Side-chain variation in a minibinder against Cu-Zn superoxide dismutase

Cu-Zn superoxide dismutase is a metalloenzyme that converts superoxide into oxygen and hydrogen peroxide. The site considered here spans several β-strands and their neighbouring loops, where exposed valine, alanine and isoleucine side chains form a nonpolar patch bordered by charged residues.

Target sequence: MTFSRLLIAALMLASMPAMAAEKVVAVRAISEAGSGKIIGIIKLSDSEQGLVIAPDLAELPPGQRGFHIHENPNCDALEKDGKKVAGLGAGGHYDPARSSRHEGPSGAGHSGDLPALAVAADGSADQPVVASRLKLADVINRAIVIHAGSDNYSDNPLPLGGGGARIACGIIE

The binder has 66 residues, arranged as an N-terminal loop followed by two helices.

Starting sequence: QKNRPFSAKEIRDLYRRKVERSERKVEEEAASPGSTEASERETREREQREVREMLLMLLLYIAQHQ

Modelled complex:
């Protein structure tokens, strides 16, 4: 490169905007046997409106799925009452304020409670959501978990929005 | 279970599956009784964007795990 082109290249590098912090999370299907095949990725990034969660996933049950940050960076099945339980290693919904309530993404309960994941008829999920109560730094070293059931953003009539079994999990490193 | 990043093979398999799903969606639209040239073009363009976006996200993933 000539001296002029070296200066232009250096100026372009120095003038590149700071990239927003981003994380890409590997997501696997999970079961009582542990982590299975990859089903896609989720991109996480900060915005002025909160944590942007941009999935690109496949092979999920169609409909609205429970979708939460869980406290532990662990997708393992663990034993409870003599039975292996999928994803129990992730622990509960992320709740640093110790609210002990499931009130949805805009409530005063678990801050890890996200807008439900929309899964299309073909089993794909690619619609971004925003978690207004979270930043990327809050969720590092946590898990993001998808549930078999939906989420009515309430502990009534079923606990934890009715999400039930954990069917996919990714560790946010 | 171990906290491991996707292997190179898993990344290639994921991308291949994305391309295959996208190709199936294009083929299904073309075979639909109600399809039009406009709806087929719209489906192709959307699926091309989806594949391109998956590739970009996988490149970001790789960069984060160098």
């Amino acid at each position: 490169m000539t001296f002029s082109r070296l200066l232009i290249a250096a100026l372009m590098l120095a003038s590149m905007p700071a990239m927003a912090a981003e994380k890409v999370v590997a997501v696997r299907a999970i079961s009582e046997a542990g982590s299975g095949k990859i089903i896609g990725i989720i991109k996480l990034s900060d915005s002025e409106q909160g944590l942007v969660i941009a999935p690109d996933l496949a092979e999920l049950p169609p409909g609205q799925r429970g979708f939460h940050i869980h406290e532990n960076p662990n997708c393992d099945a663990l034993e409870k009452d003599g039975k292996k339980v999928a994803g129990l290693g992730a622990g509960g919904h992320y709740d640093p304020a110790r609210s002990s309530r499931h009130e949805g993404p805009s409530g005063a309960g678990h801050s890890g409670d996200l807008p439900a994941l929309a899964v299309a008829a073909d089993g794909s999920a690619d619609q971004p959501v925003v978690a207004s109560r979270l930043k990327l730094a809050d969720v590092i070293n946590r898990a993001i978990v998808i549930h078999a059931g939906s989420d009515n953003y309430s502990d009534n009539p079923l606990p934890l929005g009715g999400g039930g079994a954990r069917i996919a999990c990714g560790i946010i490193e | 279970q171990k906290n491991r990043p996707f292997s190179a093979k898993e990344i290639r398999d994921l991308y291949r599956r994305k391309v295959e799903r996208s190709e199936r969606k294009v083929e299904e639209e073309a075979a639909s009784p109600g399809s039009t040239e406009a709806s087929e073009r719209e489906t192709r363009e959307r699926e091309q964007r989806e594949v391109r976006e998956m590739l970009l996200m996988l490149l970001l993933y790789i960069a984060q795990h160098q």

Every structure and every effect on binding described here comes from computation, not experiment. Each round introduces one or more mutations into the working design, the best variant up to that point, and is judged against it. All mutations are in the binder.

In round 1, p.Gln64Arg is predicted to destabilize the complex. Near the end of the second helix, the binder's Gln64 hydrogen-bonds to the backbone of target Glu22 and Val24 and rests against target Lys23. The arginine variant cannot be placed reliably, so its contacts are unknown, but a longer, positive side chain may fit poorly against that backbone and beside a lysine. Glutamine is retained.

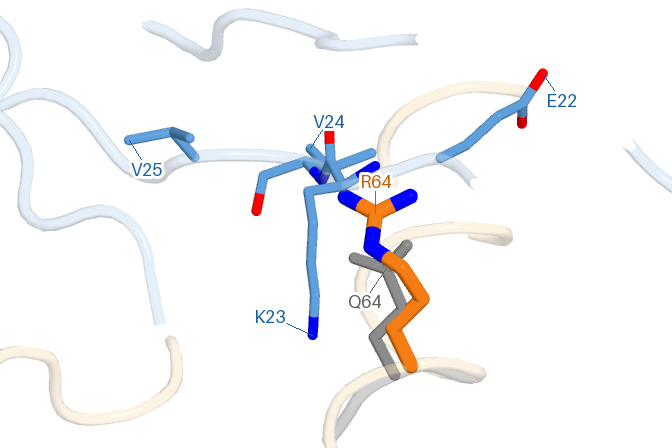
The p.Gln64Arg variant overlaid on the earlier pose, with the old side chain in gray, the new one in orange, and target Glu22, Lys23, Val24 and Val25 in blue. Dashes in these pictures mark polar contacts in a single prediction; some don't hold up in repeat predictions, and the text doesn't count them.

In round 2, p.Met57Ala is predicted to stabilize the complex. Methionine at this second-helix position lies against target Ile41 and Lys43, whereas alanine only grazes these residues and target Val24. The binder's Leu58 also loses its packing against target Ile41. Reduced contact does not itself explain a gain, although methionine may be too bulky for the helix to sit comfortably on the strands. This variant becomes the working design.

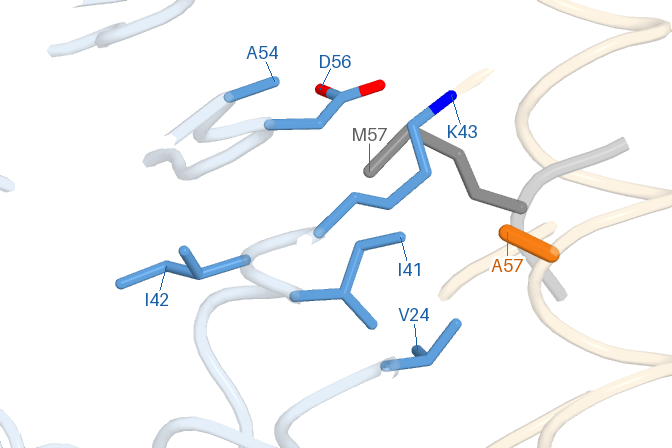
The p.Met57Ala mutation, with target residues including Val24, Ile41 and Lys43.

Round 3 combines p.Asn3Tyr with p.Lys18His, and predicted binding is greatly reduced. In the working design, Asn3 of the binder's loop touches target Ile171 and hydrogen-bonds to target Glu173, while Lys18 of its first helix forms a salt bridge with target Asp56. No dependable arrangement emerges for the variant. Histidine, shorter and mostly neutral, would probably weaken the bridge, and tyrosine may crowd the loop, but their effects cannot be separated. Neither is kept.

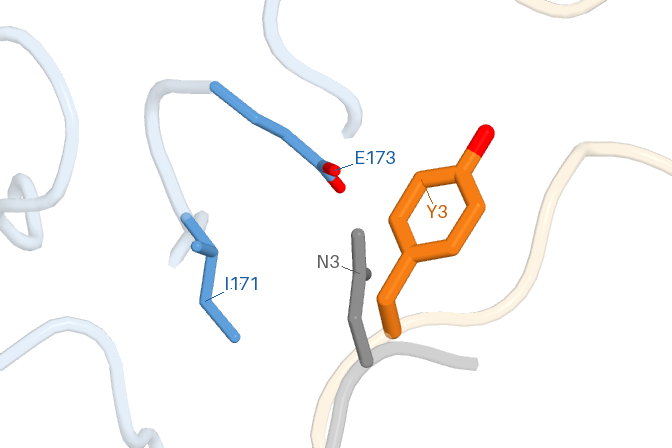
The p.Asn3Tyr mutation beside target Ile171 and Glu173.

With p.Arg21His in round 4, predicted binding is essentially unchanged. Arginine at this first-helix position makes only marginal contact with target Asp56, and histidine is similarly peripheral to target Asp122 and Ser124. Trading one faint contact for another appears to matter little, and arginine stays.

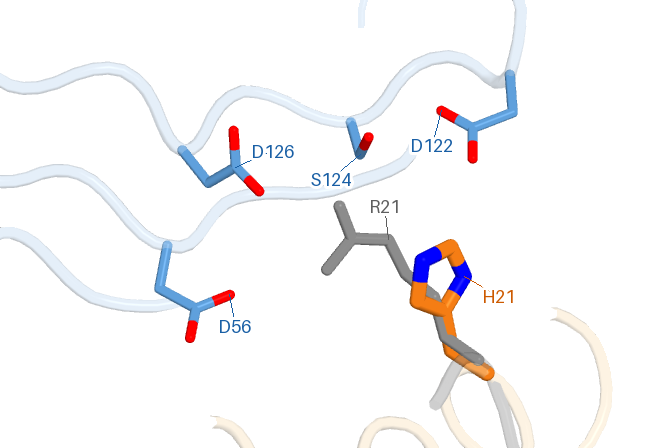
The p.Arg21His mutation with target Asp56, Asp122, Ser124 and Asp126.

Round 5 pairs p.Gln48Glu with p.Ala57Gly, and the modelled interface improves. Binder position 48, in the second helix, has no persistent target contact as either residue. Gly57, like the alanine before it, skims target Val24 and Ile41, but it no longer reaches target Lys43. Glycine usually costs helix stability, yet the absence of a side chain could allow a closer fit here. That reading agrees with round 2, although the added charge at position 48 may also contribute. Both mutations enter the working design.

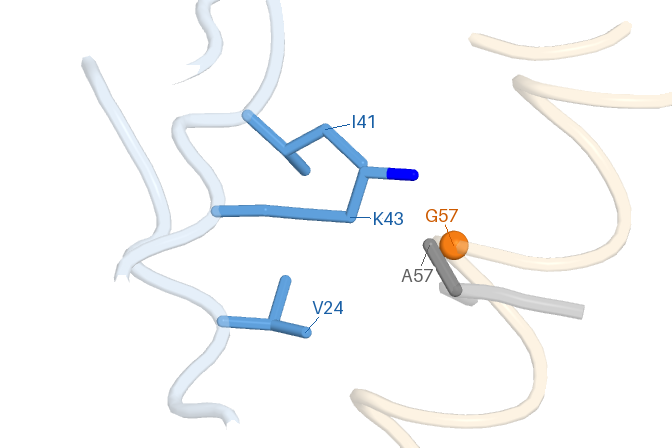
The p.Ala57Gly mutation facing target Val24, Ile41 and Lys43.

The mutation in round 6, p.Leu56Gln, is expected to leave affinity about where it was. Neither leucine nor glutamine engages the target consistently from this second-helix position. The binder's Gln64 picks up a contact with target Lys23, without evident benefit, and the mutation is not carried forward.

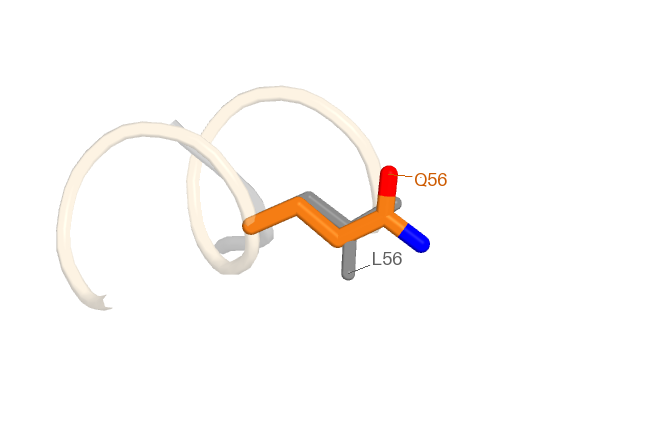
The p.Leu56Gln mutation, with no target residue near enough to draw.

Round 7 introduces p.Arg17Asn, which gives a poorer predicted binder. From the first helix, Arg17 hydrogen-bonds to the backbone of target Ile38 and forms a salt bridge with target Glu59, while lying against the similarly charged target Lys37. Asparagine maintains none of these contacts, and the binder's Glu50 now sits close to the negative target Asp56. The reach and polar bonds of arginine seem to outweigh any repulsion from the lysine, and it remains in place.

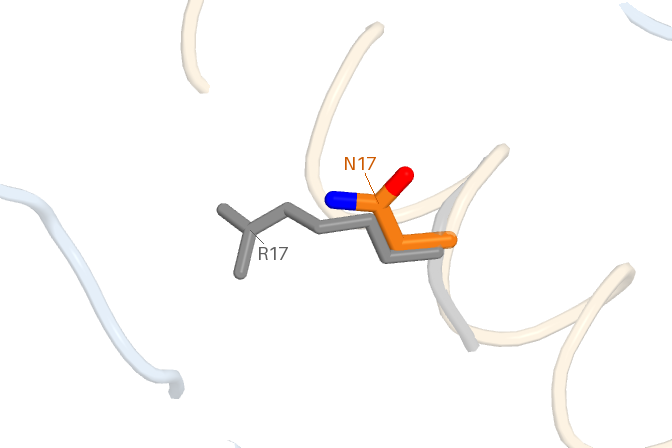
The p.Arg17Asn mutation, with the old binder overlaid on the new pose and no target residue close enough to show.

When p.Leu60Tyr and p.Gln64Glu are made together in round 8, the modelled interface deteriorates. Late in the second helix, the binder's Leu60 covers target Glu22 and Val24; tyrosine keeps the valine contact and hydrogen-bonds to the glutamate's backbone. Binder Glu64 gains a salt bridge with target Lys23 but gives up glutamine's hydrogen bonds to the target backbone. A backbone hydrogen bond also appears between binder Glu53 and target Lys43. Glutamate lacks the hydrogen-bond donor of an amide, which may explain the net loss, though the tyrosine could share responsibility. The pair is dropped.

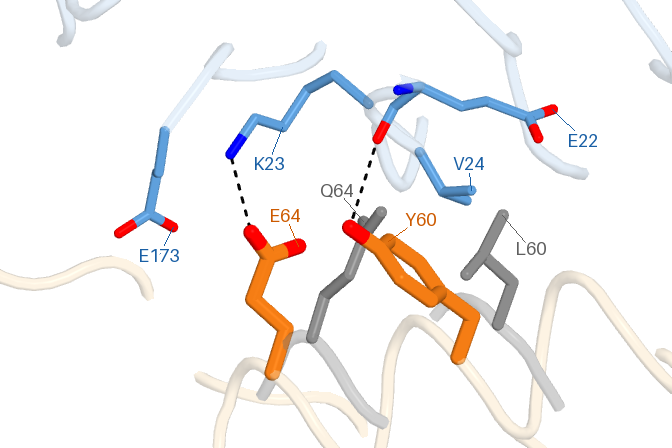
The p.Leu60Tyr and p.Gln64Glu mutations with target Glu22, Lys23, Val24 and Glu173.

In round 9, p.Gln1Arg, p.Arg17Tyr and p.Leu58Trp are together predicted to destabilize the complex severely. Beforehand, the binder's terminal Gln1 only brushes target Asp76, and its Leu58 only brushes target Ile41. The variant's position on the target is too uncertain to assign new contacts. Tyrosine cannot reproduce the salt bridge from binder Arg17 to target Glu59, and tryptophan may be too large for the space under the second helix, but no single cause is established. The working design stands.

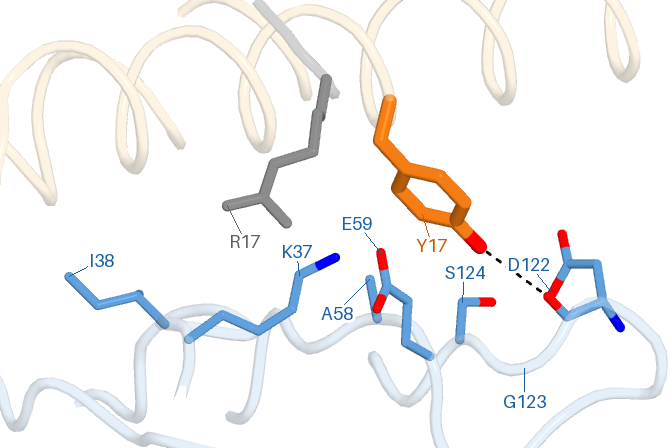
The p.Arg17Tyr mutation among target residues including Lys37, Ile38, Glu59 and Asp122.

Round 10 tests p.Ala38Glu, with no appreciable change in predicted binding. This second-helix position makes no lasting contact with the target before or after, so the new carboxylate presumably has no partner there. Alanine is kept.

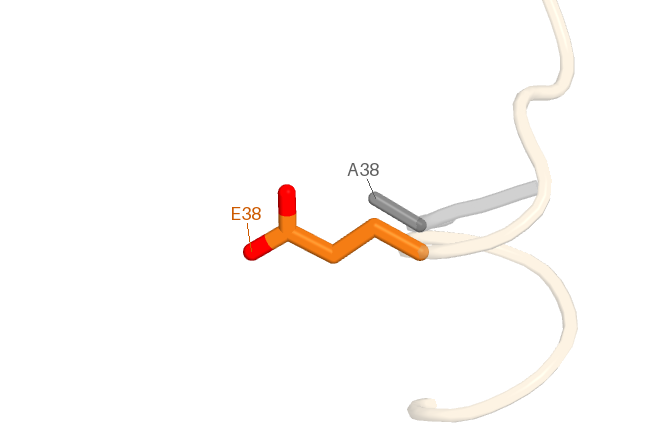
The p.Ala38Glu mutation, with no target residue within drawing distance.

In round 11, p.Glu40Gln yields a comparable predicted binder. Neither side chain holds a target contact from this part of the second helix, which probably explains why removing the charge does so little. The working design is left as it is.

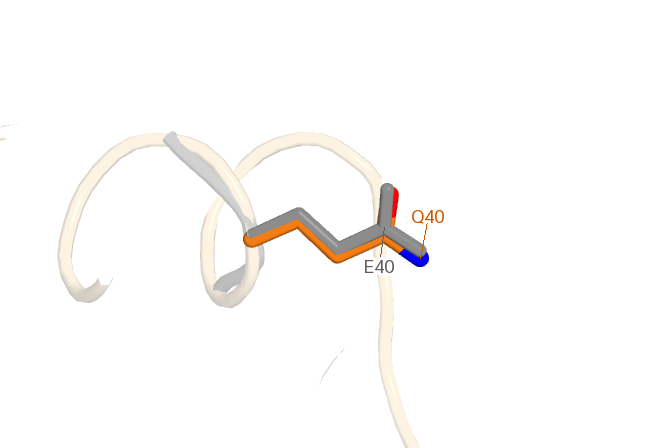
The p.Glu40Gln mutation, with the old binder superposed on the new pose and no target residue near enough to include.

Round 12 brings together p.Arg4Lys, p.Glu10Arg and p.Lys25His, a combination expected to reduce affinity sharply. In the working design, the first helix forms salt bridges from Glu10 to target Arg28 and from Lys25 to target Asp122, and Glu10 also leans on target Ile38. The binder's loop residue Arg4 lies near target Arg28 as well. The variant has no trustworthy bound model. Plausibly, reversing the charge at position 10 turns attraction into repulsion, histidine weakens the other bridge, and lysine preserves an unfavorable positive charge. All three are discarded.

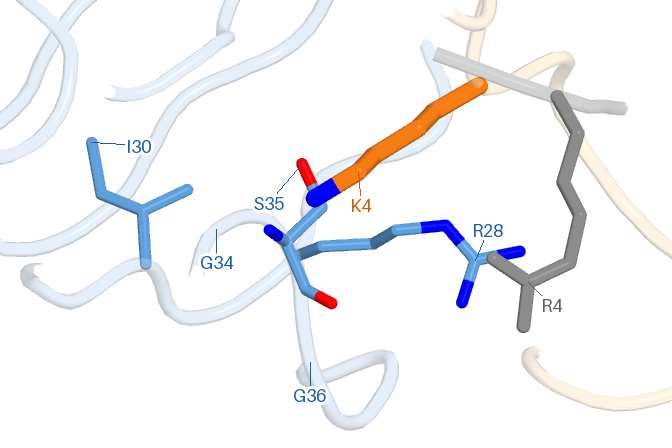
The p.Arg4Lys mutation, with the variant overlaid on the earlier pose, near target Arg28, Ile30 and Ser35.

Predicted binding is about the same after p.Arg4Glu in round 13. The mutation removes a positive charge from the vicinity of target Arg28, but the glutamate scarcely reaches that residue and forms no salt bridge. Charge at this loop position therefore seems to count for little, and arginine is retained.

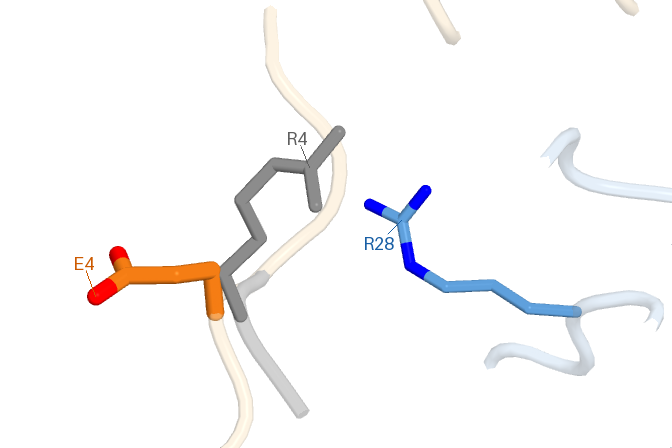
The p.Arg4Glu mutation beside target Arg28.

Round 14 applies p.Lys25Ile and p.Gly57Met, producing a much poorer predicted binder. Isoleucine loses the salt bridge to target Asp122 and finds no stable contact in its place. Methionine again presses on target Ile41 and Lys43, where glycine made only light contact with the strands. The result fits a preference for a small residue at binder position 57, but the lost bridge may matter as much. Neither mutation is adopted.

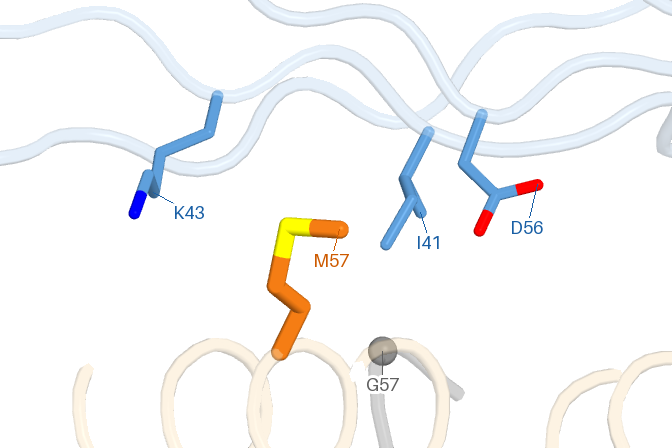
The p.Gly57Met mutation with target Ile41, Lys43 and Asp56.

In round 15, p.Arg21Lys is predicted neither to stabilize nor to destabilize the complex noticeably. The binder's Arg21 rests on target Ala58 in the current model, whereas lysine lies against target Asp122, forming a salt bridge with it and a hydrogen bond to its backbone. These added contacts do not account for the flat outcome, although binder Lys25 already pairs with that aspartate. Arginine stays.

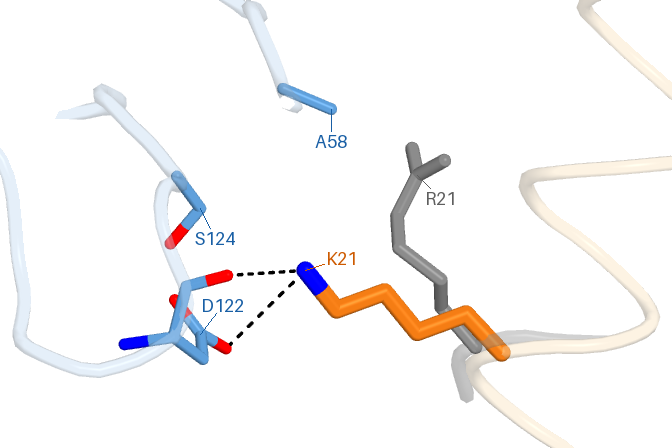
The p.Arg21Lys mutation with target Ala58, Asp122 and Ser124.

With p.Glu50Asp and p.Leu58Tyr in round 16, the modelled interface deteriorates markedly. At binder position 50 in the second helix, aspartate leaves a negative charge beside target Asp126, just as glutamate does. Tyrosine contacts target Ile41 more fully than leucine, but the binder's Met54 loses its hold on that same residue. The aromatic ring may thus displace useful packing, though its effect is not isolated. The working design is unaltered.

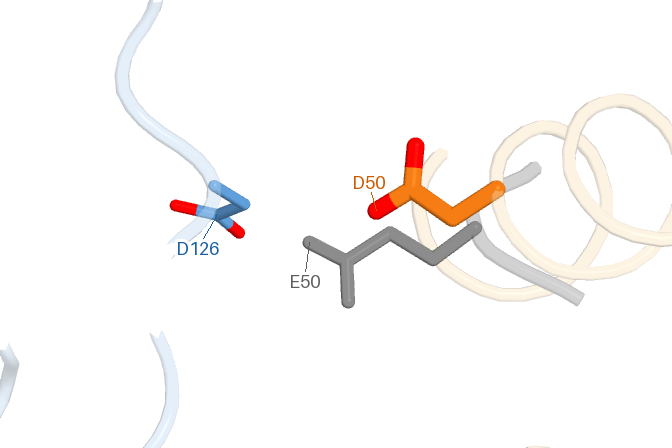
The p.Glu50Asp mutation beside target Asp126.

Round 17 combines p.Met54Ile and p.Tyr61Ile, which are expected to reduce affinity substantially. Both second-helix positions keep their partners: target Ile41 and Asp56 for position 54, and target Val24 and Ala26 for position 61. Elsewhere, binder Gln64 loses its hydrogen bond to target Glu22, binder His65 gains one to target Glu173, and binder Arg4 moves away from target Arg28. The contacts do not readily explain so large a decline; short, β-branched isoleucines may cover the patch less well than a flexible methionine and a broad ring. Both original residues are kept.

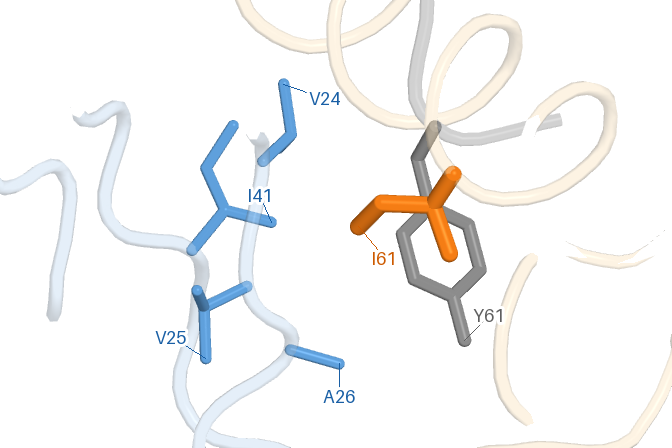
The p.Tyr61Ile mutation over target Val24, Val25, Ala26 and Ile41.

Round 18 combines p.Phe6Met, p.Glu40Gln and p.Glu50Lys, and predicted binding is greatly improved. In the binder's loop, Met6 preserves phenylalanine's packing against target Ala26 and Ile38, though not against target Arg28. Binder Gln40 still has no regular target partner, and made little difference alone in round 11. Binder Lys50 replaces the like-charge pairing with target Asp126 by a salt bridge. This reversal is the most evident chemical explanation, but it is not tested separately, and the methionine may contribute. All three mutations are carried forward.

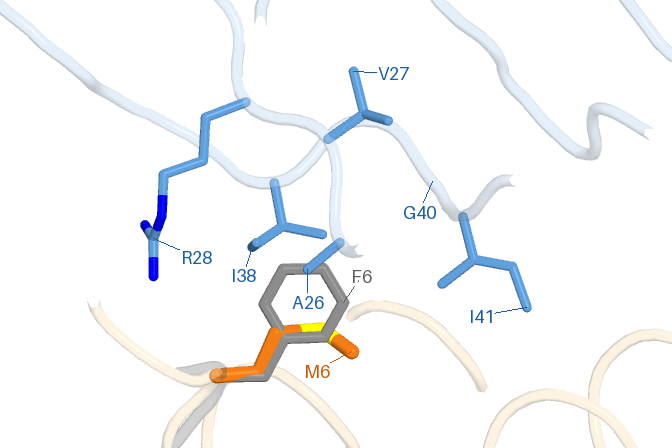
The p.Phe6Met mutation with target residues including Ala26, Arg28 and Ile38.

The round 18 variant is the best of the series and a far better predicted binder than the starting design, with a confidently modelled interface. It differs from the start by p.Phe6Met, p.Glu40Gln, p.Gln48Glu, p.Glu50Lys and p.Met57Gly.

Final sequence: QKNRPMSAKEIRDLYRRKVERSERKVEEEAASPGSTEASQRETREREERKVREMLLGLLLYIAQHQ

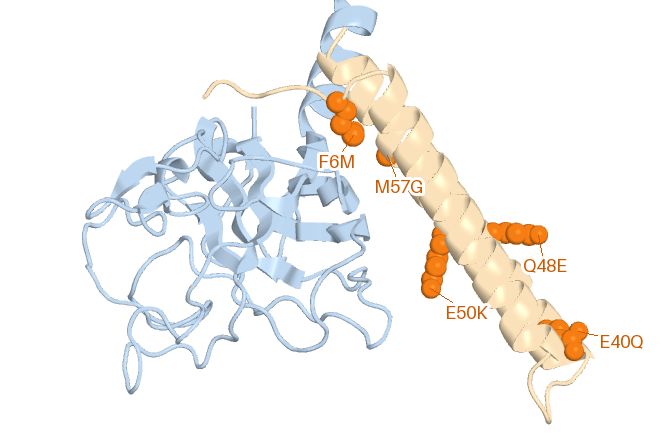
The whole final complex, with the target in pale blue, the binder in pale orange and the side chains that differ from the start as orange spheres.

The predictions favor a binder that covers the target's nonpolar patch without crowding it. Binder Met6 and Leu14 lie on target Ile38, binder Met54 on target Ile41, and binder Leu60 and Tyr61 on target Val24, with Met6 and Tyr61 also meeting target Ala26. Binder position 57 is best kept very small. Variants with an aromatic residue at position 58, or isoleucines at both 54 and 61, fare badly in the models, although that evidence comes from combined mutations.

Around the patch, the predictions favor complementary charge: an acid at binder position 10 for target Arg28, and long basic side chains at binder positions 17, 18, 25 and 50 for target Glu59, Asp56, Asp122 and Asp126, respectively. Amides at binder positions 3 and 64 supply hydrogen bonds to target Glu173 and to the strand backbone. Among these polar residues, the binder's Arg17 and Gln64 have the support of single mutations, while the rest are inferred from contacts and combinations. Binder positions 4, 21, 38, 40 and 56 tolerate the single changes tried. The models thus argue against adding bulk over target Ile41, shortening or neutralizing the salt-bridging side chains, and leaving an acid opposite target Asp126.